# Side-chain swaps in a minibinder against YrbL

Target, the bacterial PhoP regulatory network protein YrbL: MIVIELTKDLFIAKGADRECYIHPSDNNKVIKVQYNNNINRNQNDLDIYYYDYLKDKDISYSNIANYYGTIETNKGIGLVFDQIKDYNNSLSKSFEDIVTKSTISLEQQNILLDSLSDYLYCNMIVFGDVVLSNILCQEYQKDTYRLIIIDGLGARRFGYKLWLHTHSTIYTKFRIKKQWNKLINNYNSLIK

Starting binder, 63 residues: MSRRERARALFERIVELLEELDARGGNSEDMFKLARAVRALDRGELPDSMEEEVREIWERVRR

Folding the sequences together gives this model.
Amino acid sequence: MIVIELTKDLFIAKGADRECYIHPSDNNKVIKVQYNNNINRNQNDLDIYYYDYLKDKDISYSNIANYYGTIETNKGIGLVFDQIKDYNNSLSKSFEDIVTKSTISLEQQNILLDSLSDYLYCNMIVFGDVVLSNILCQEYQKDTYRLIIIDGLGARRFGYKLWLHTHSTIYTKFRIKKQWNKLINNYNSLIK
Amino acid sequence: MSRRERARALFERIVELLEELDARGGNSEDMFKLARAVRALDRGELPDSMEEEVREIWERVRR
């Protein structure tokens, strides 16, 4: 069995529940490892469940990071995702960063948000943890951008919401709208 | 009131109940019954027994 070694120089970020590392054998991928083992809430288990559901739907991955499965590491089971980079191979900045620093015009920010909303409705994907730091702004060609959600899909915990997000079309559409309004409220608080 | 209007009103009530029960913490038998009612509405079903069950849950939660 091959166990991937995650070292300090591969470290990217630490969130509330997980650490994120550059994949040592593929610098176009990241590995997320759980360090908080609360049995009622496990972000890796939530992602495995929701991405398995999305795989069955044959969705577009234009605005979310692609998922490549699990891998064994020296820090436990890791989940493998795309590393989101700009066209020049720089790490894409978070949308929170873009908004607070006014790096692109307000008009362009609103166009990107509209496109992301359309993507979520078209693919019936719920954005459960609607913080702007969970969205990266990728410059995939010079002066051409798209928003990519890298974390917080589905729900924040197992329960009736997650079950309905994967079993009911009318509930899913309702949740997409509700979560979108919450995201826009968060966005509006930053642009003032 | 039309069947579509009744379904919409029932859906809104079910969602309101789910959020209230969730805010009280933990899963409950009523939450799973309401989730199944949402699936029935999703399939275009609106049985009288389901409307009565939702009403009974509403009354119990508001007591």

The site on the target was largely helical, comprising Y160, W163, L164, H167, T169, I170, Y171, F174 and K178, plus S168 in a loop. The starting binder met it with F11, V15, L18, E19 and D22 from helix 1, and M31, A35, V38, R39 and D42 from helix 2. All structures and binding effects here were computed, not measured at the bench.

## 1. L41V/D42Y

The L41V/D42Y variant, set against the starting design, was predicted to be a far weaker binder. On helix 2, L41 had only grazed target I170, while D42 had lain against S168, T169 and I170 and hydrogen-bonded to the backbone of the latter two. The variant had no reliable pose. A bulky tyrosine may have been unable to replace those bonds, though the swaps were not separated.

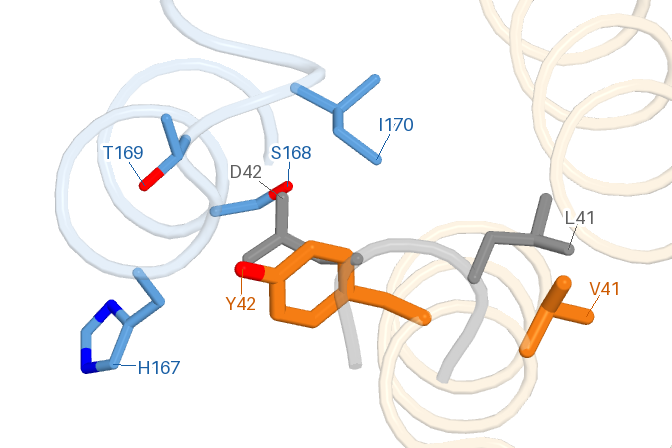
D42Y and L41V near target H167, S168, T169 and I170, with old side chains in gray, new ones in orange and target residues in blue. In every panel, a dashed line is a polar contact in that particular model; some don't hold up in repeat predictions, and the text doesn't count them.

## 2. E12L/V38I

With E12L/V38I, predicted binding was enhanced. On helix 1, E12 had made no steady contact, and leucine brushed target F174. On helix 2, I38 touched L164, I170 and Y171, as valine had. Elsewhere, binder R39 gained a hydrogen bond to the H167 backbone and L41 settled against I170, while D22 lost its salt bridge to K161 and D42 its packing on I170. Extra nonpolar surface plausibly helped, but neither swap could be credited alone. Both were carried forward.

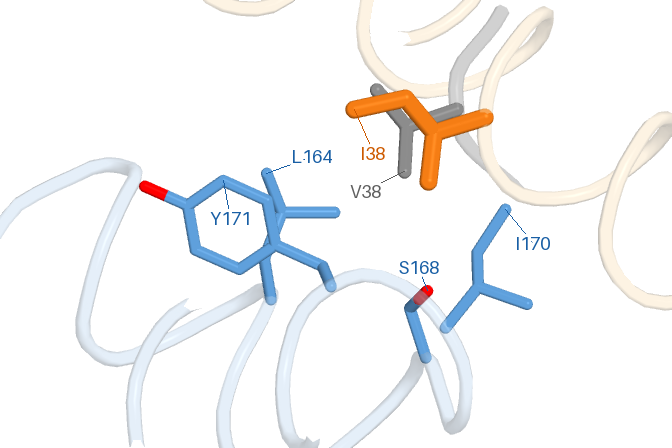
V38I with target L164, S168, I170 and Y171.

## 3. M31L/R39E

The computed change in binding for M31L/R39E, relative to the best design so far, was a decrease. Both positions lay on helix 2. Leucine kept methionine's contact with target Y160. R39 had rested on W163 and H167 and bonded to the H167 backbone, whereas glutamate reached only W163. Binder I38 and L41 also lost I170, although D42 regained it. Losing H167 was a possible cause, with M31L's share unknown.

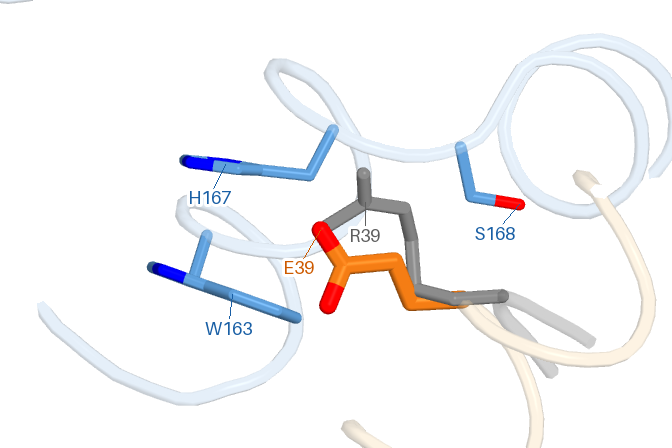
R39E with target W163, H167 and S168.

## 4. R39H

The R39H variant lost predicted affinity. Like glutamate, histidine kept target W163 but gave up both the packing and the hydrogen bond at H167. Binder L41 again left I170 as D42 picked it up. This single swap suggested that position 39 needed a side chain able to rest on both W163 and H167.

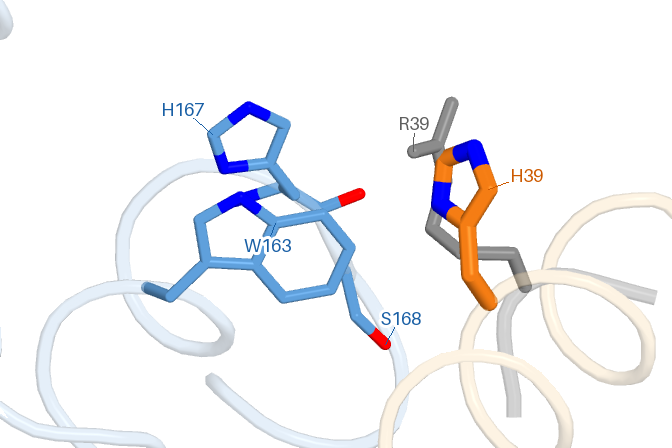
R39H beside target W163, H167 and S168.

## 5. F11Y/E19M

As far as modelled binding went, F11Y/E19M was severely detrimental, and no dependable pose emerged. On helix 1, F11 had nestled against target I170, Y171 and F174, and E19 had formed a salt bridge with K178. Tyrosine brought a hydroxyl to a hydrophobic patch, and methionine removed the charge pairing. Either could have been responsible.

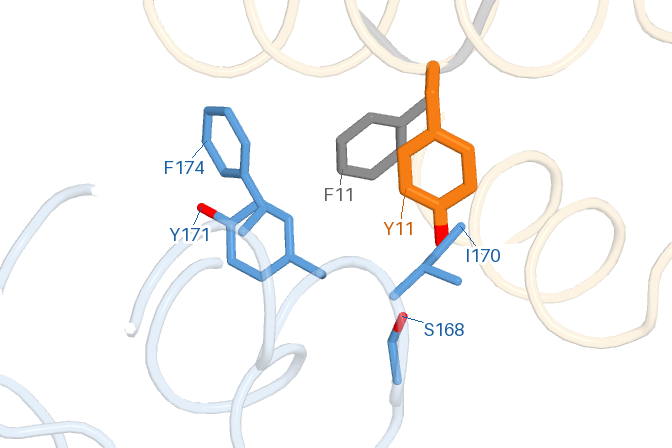
F11Y, laid onto the earlier design's pose, with target S168, I170, Y171 and F174.

## 6. D22E/L41V

With D22E/L41V built in, the binder was predicted to be an essentially unchanged partner. In the best design so far, D22 on helix 1 touched target Y160 and paired with R157. The longer glutamate stayed on Y160, added a hydrogen bond to it and paired with K161 instead. V41 fell short of I170.

Binder F32 gained G159, Y160 and W163, while I38 lost I170, R39 its backbone bond and D42 its packing on T169. Gains and losses may have cancelled, and neither swap was kept. That L41V was tolerated here pointed toward D42Y as the trouble in variant 1.

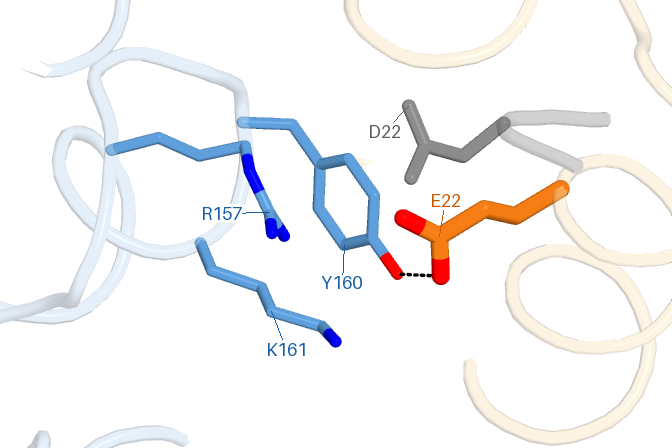
D22E with target R157, Y160 and K161.

## 7. I38V/D42P

Against the best design so far, I38V/D42P was predicted to be a much weaker binder. V38 held target L164 and Y171 but not I170. Proline touched I170 but made none of aspartate's hydrogen bonds, whether to S168 or to the T169 and I170 backbone. Binder L41 lost I170 too, and new contacts from D22 to Y160 and F32 to W163 did not compensate. Since the starting design had carried V38, proline seemed the likelier culprit, lacking a carboxylate and tending to distort helices.

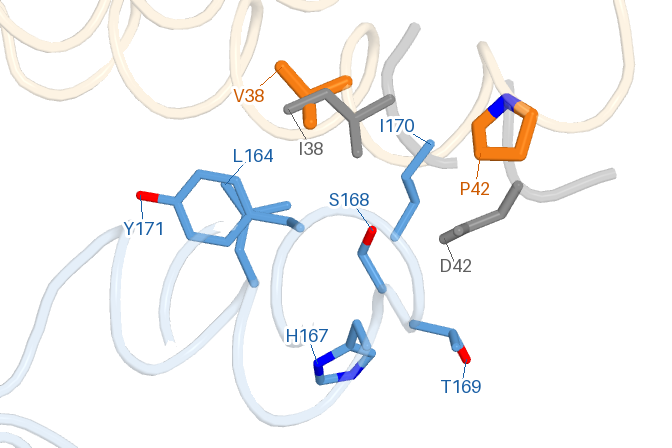
I38V and D42P with target L164, H167, S168, T169, I170 and Y171.

## 8. D42S

For mutant D42S, predicted binding was greatly diminished, with no trustworthy pose. This swap isolated position 42. Serine can form hydrogen bonds, but it is short and uncharged, and probably could not engage target S168 and the T169 and I170 backbone together as aspartate had.

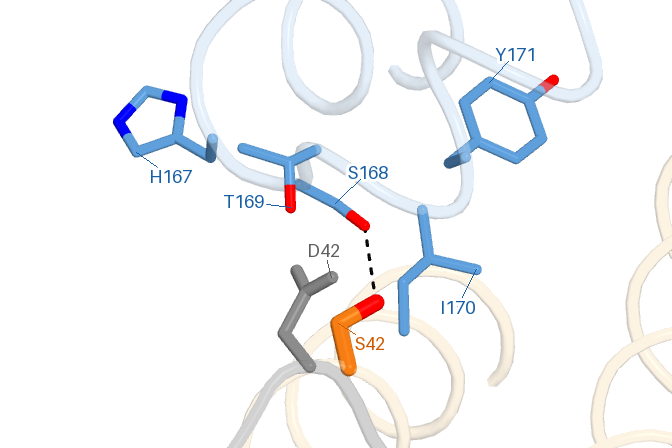
D42S with target H167, S168, T169, I170 and Y171.

## 9. F11W/I38V

The calculation for F11W/I38V showed no appreciable change in binding. Tryptophan covered the same target residues as phenylalanine: I170, Y171 and F174. V38 again lost I170, as did L41, and D42 shed its packing on T169 and its bond to the I170 backbone. In exchange, binder D22 paired with K161 and F32 reached G159 and Y160. The patch evidently had room for a larger aromatic, at least alongside valine at 38. Neither swap was retained.

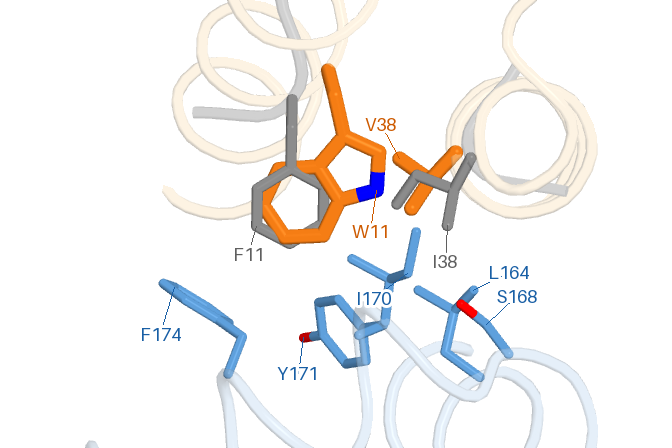
F11W and I38V with target L164, S168, I170, Y171 and F174.

## 10. A35M

The A35M variant gained predicted affinity. In the best design so far, A35 on helix 2 touched only target W163, whereas methionine spanned Y160, W163 and L164. No other contacts changed, so the long, flexible, nonpolar side chain probably filled space that alanine had left open. A35M was carried forward with E12L and V38I.

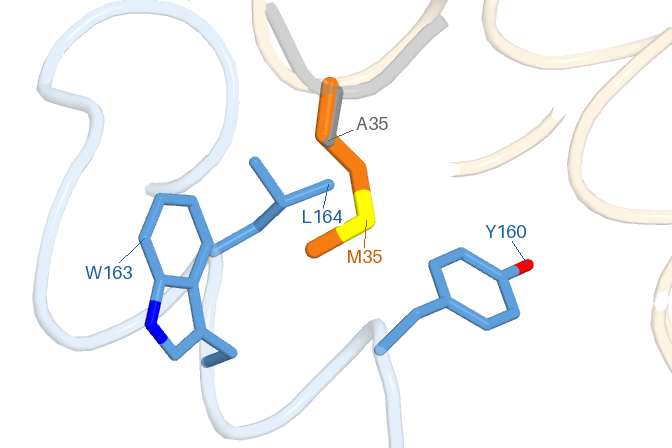
A35M with target Y160, W163 and L164.

## 11. V15T/S49A

For predicted binding, V15T/S49A was about neutral. On helix 1, threonine kept valine's contacts with target Y171 and F174, probably because the two have similar branched shapes. Position 49, on helix 3, had no steady target contact with either side chain. The best design so far stood.

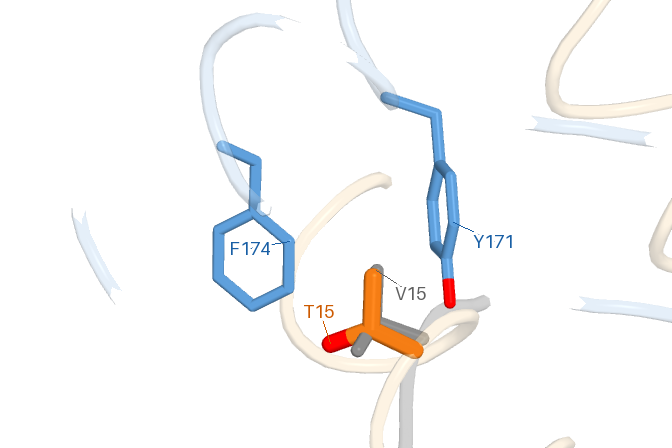
V15T with target Y171 and F174.

## 12. E19R

Given E19R, the binder was expected to be a far looser partner, and it could not be placed with confidence. The swap replaced the acidic partner of target K178 with a positive charge, presumably turning attraction into repulsion. The missing salt bridge could also account for variant 5, leaving the effect of F11Y unresolved.

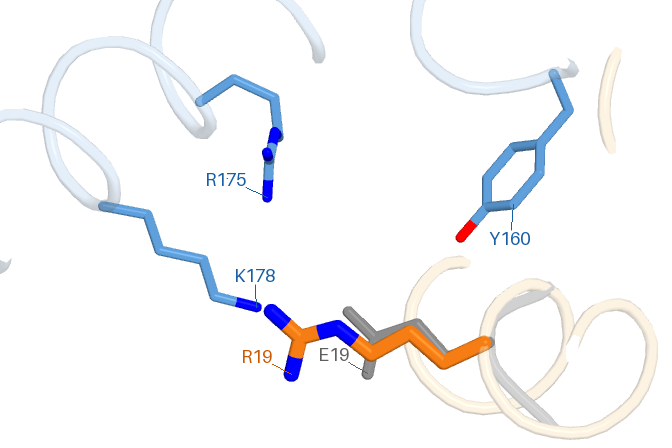
E19R, laid onto the earlier design's pose, with target Y160, R175 and K178.

## 13. F11L/D42E

The F11L/D42E variant was modelled as a far weaker binder than the best design so far. L11 kept target I170 but lost Y171 and F174. E42 preserved aspartate's hydrogen bonds and added packing and a further bond to T169, yet binder R39 lost H167 and L41 lost I170. The missing aromatic ring may have been costly, or the longer acid may have displaced helix 2. The pair could not distinguish these explanations.

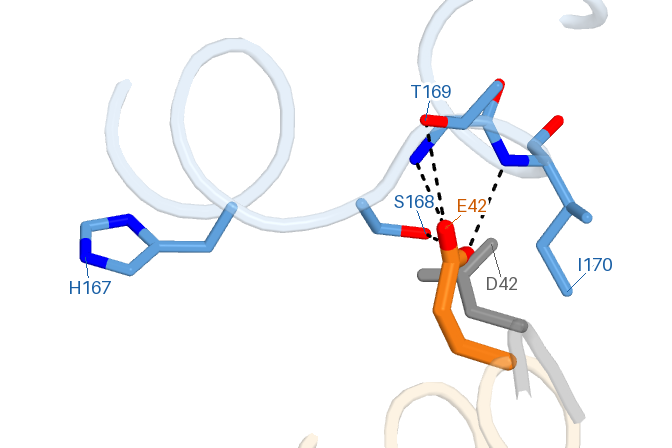
D42E with target H167, S168, T169 and I170.

## 14. I38Q

Mutant I38Q had sharply diminished binding in the prediction, and no credible pose. Isoleucine had sat among target L164, I170 and Y171, a patch that had also accepted valine. A polar amide there would likely give up water without finding good hydrogen-bond partners.

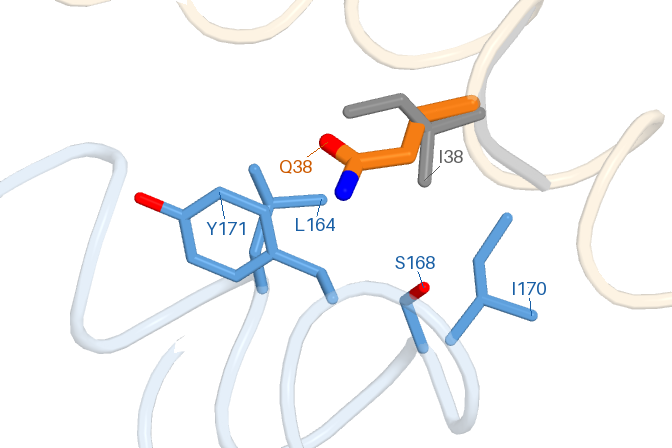
I38Q, laid onto the earlier design's pose, with target L164, S168, I170 and Y171.

## 15. V15T/R39L

The predicted change for V15T/R39L was negligible. T15 again held target Y171 and F174. R39, which no longer bonded to the H167 backbone in the best design so far, rested on W163 and H167, and leucine kept both. Alongside the glutamate and histidine variants, this suggested that covering both residues mattered more than positive charge. The swaps were not kept.

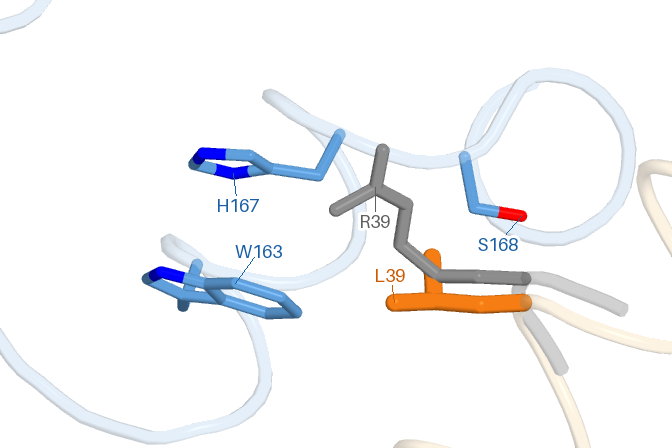
R39L with target W163, H167 and S168.

## 16. I38Y/D42W

The I38Y/D42W variant lost a great deal of predicted affinity and had no reliable pose. Tyrosine may have crowded the target's L164, I170 and Y171 patch, while tryptophan removed the carboxylate that had bonded to S168, T169 and I170. Their separate effects were unknown.

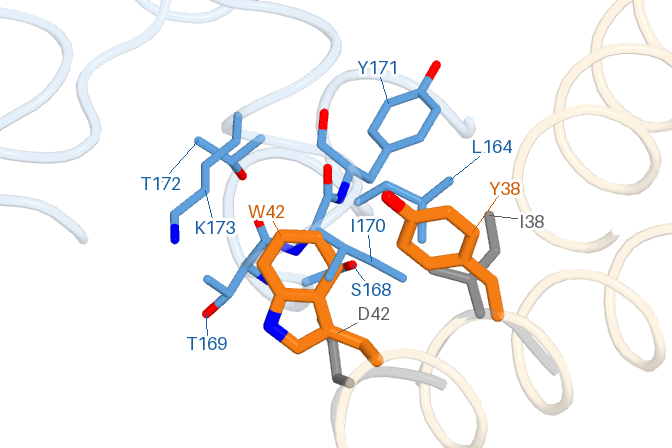
I38Y and D42W, laid onto the earlier design's pose, with target L164, S168, T169, I170, Y171, T172 and K173.

## The final design

The best design was variant 10, carrying E12L/A35M/V38I. It had a confidently modelled interface and was predicted to bind far better than the start.

Final sequence: MSRRERARALFLRIVELLEELDARGGNSEDMFKLMRAIRALDRGELPDSMEEEVREIWERVRR

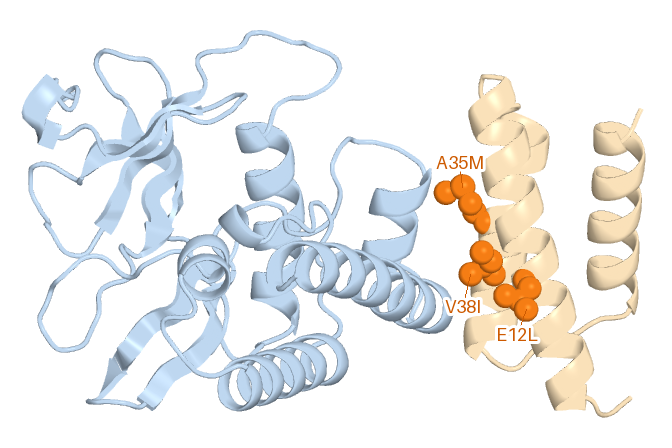
The final complex, with the target in pale blue, the binder in pale orange and side chains that differ from the start as orange spheres.

## What the target wanted

The predictions favored a broad nonpolar face held by two acidic residues. On helix 1, that meant phenylalanine or possibly tryptophan at 11 against target I170, Y171 and F174, and valine or threonine at 15. L12 added contact with F174, though it was never tested alone. On helix 2, it meant methionine at 35 across Y160, W163 and L164, a branched aliphatic residue at 38, and arginine or leucine at 39 covering W163 and H167. Binder L18, D22 and M31 rested on Y160, while L41's contact with I170 appeared dispensable.

The two acids were binder E19, paired with target K178, and D42, bonded to S168 and the T169 and I170 backbone. Every variant that altered either was predicted to bind far worse, although only E19R and D42S were tested singly. The predictions also argued against glutamine at 38 and histidine at 39 and, less directly, against a bulky ring at 38, glutamate at 39 and leucine at 11.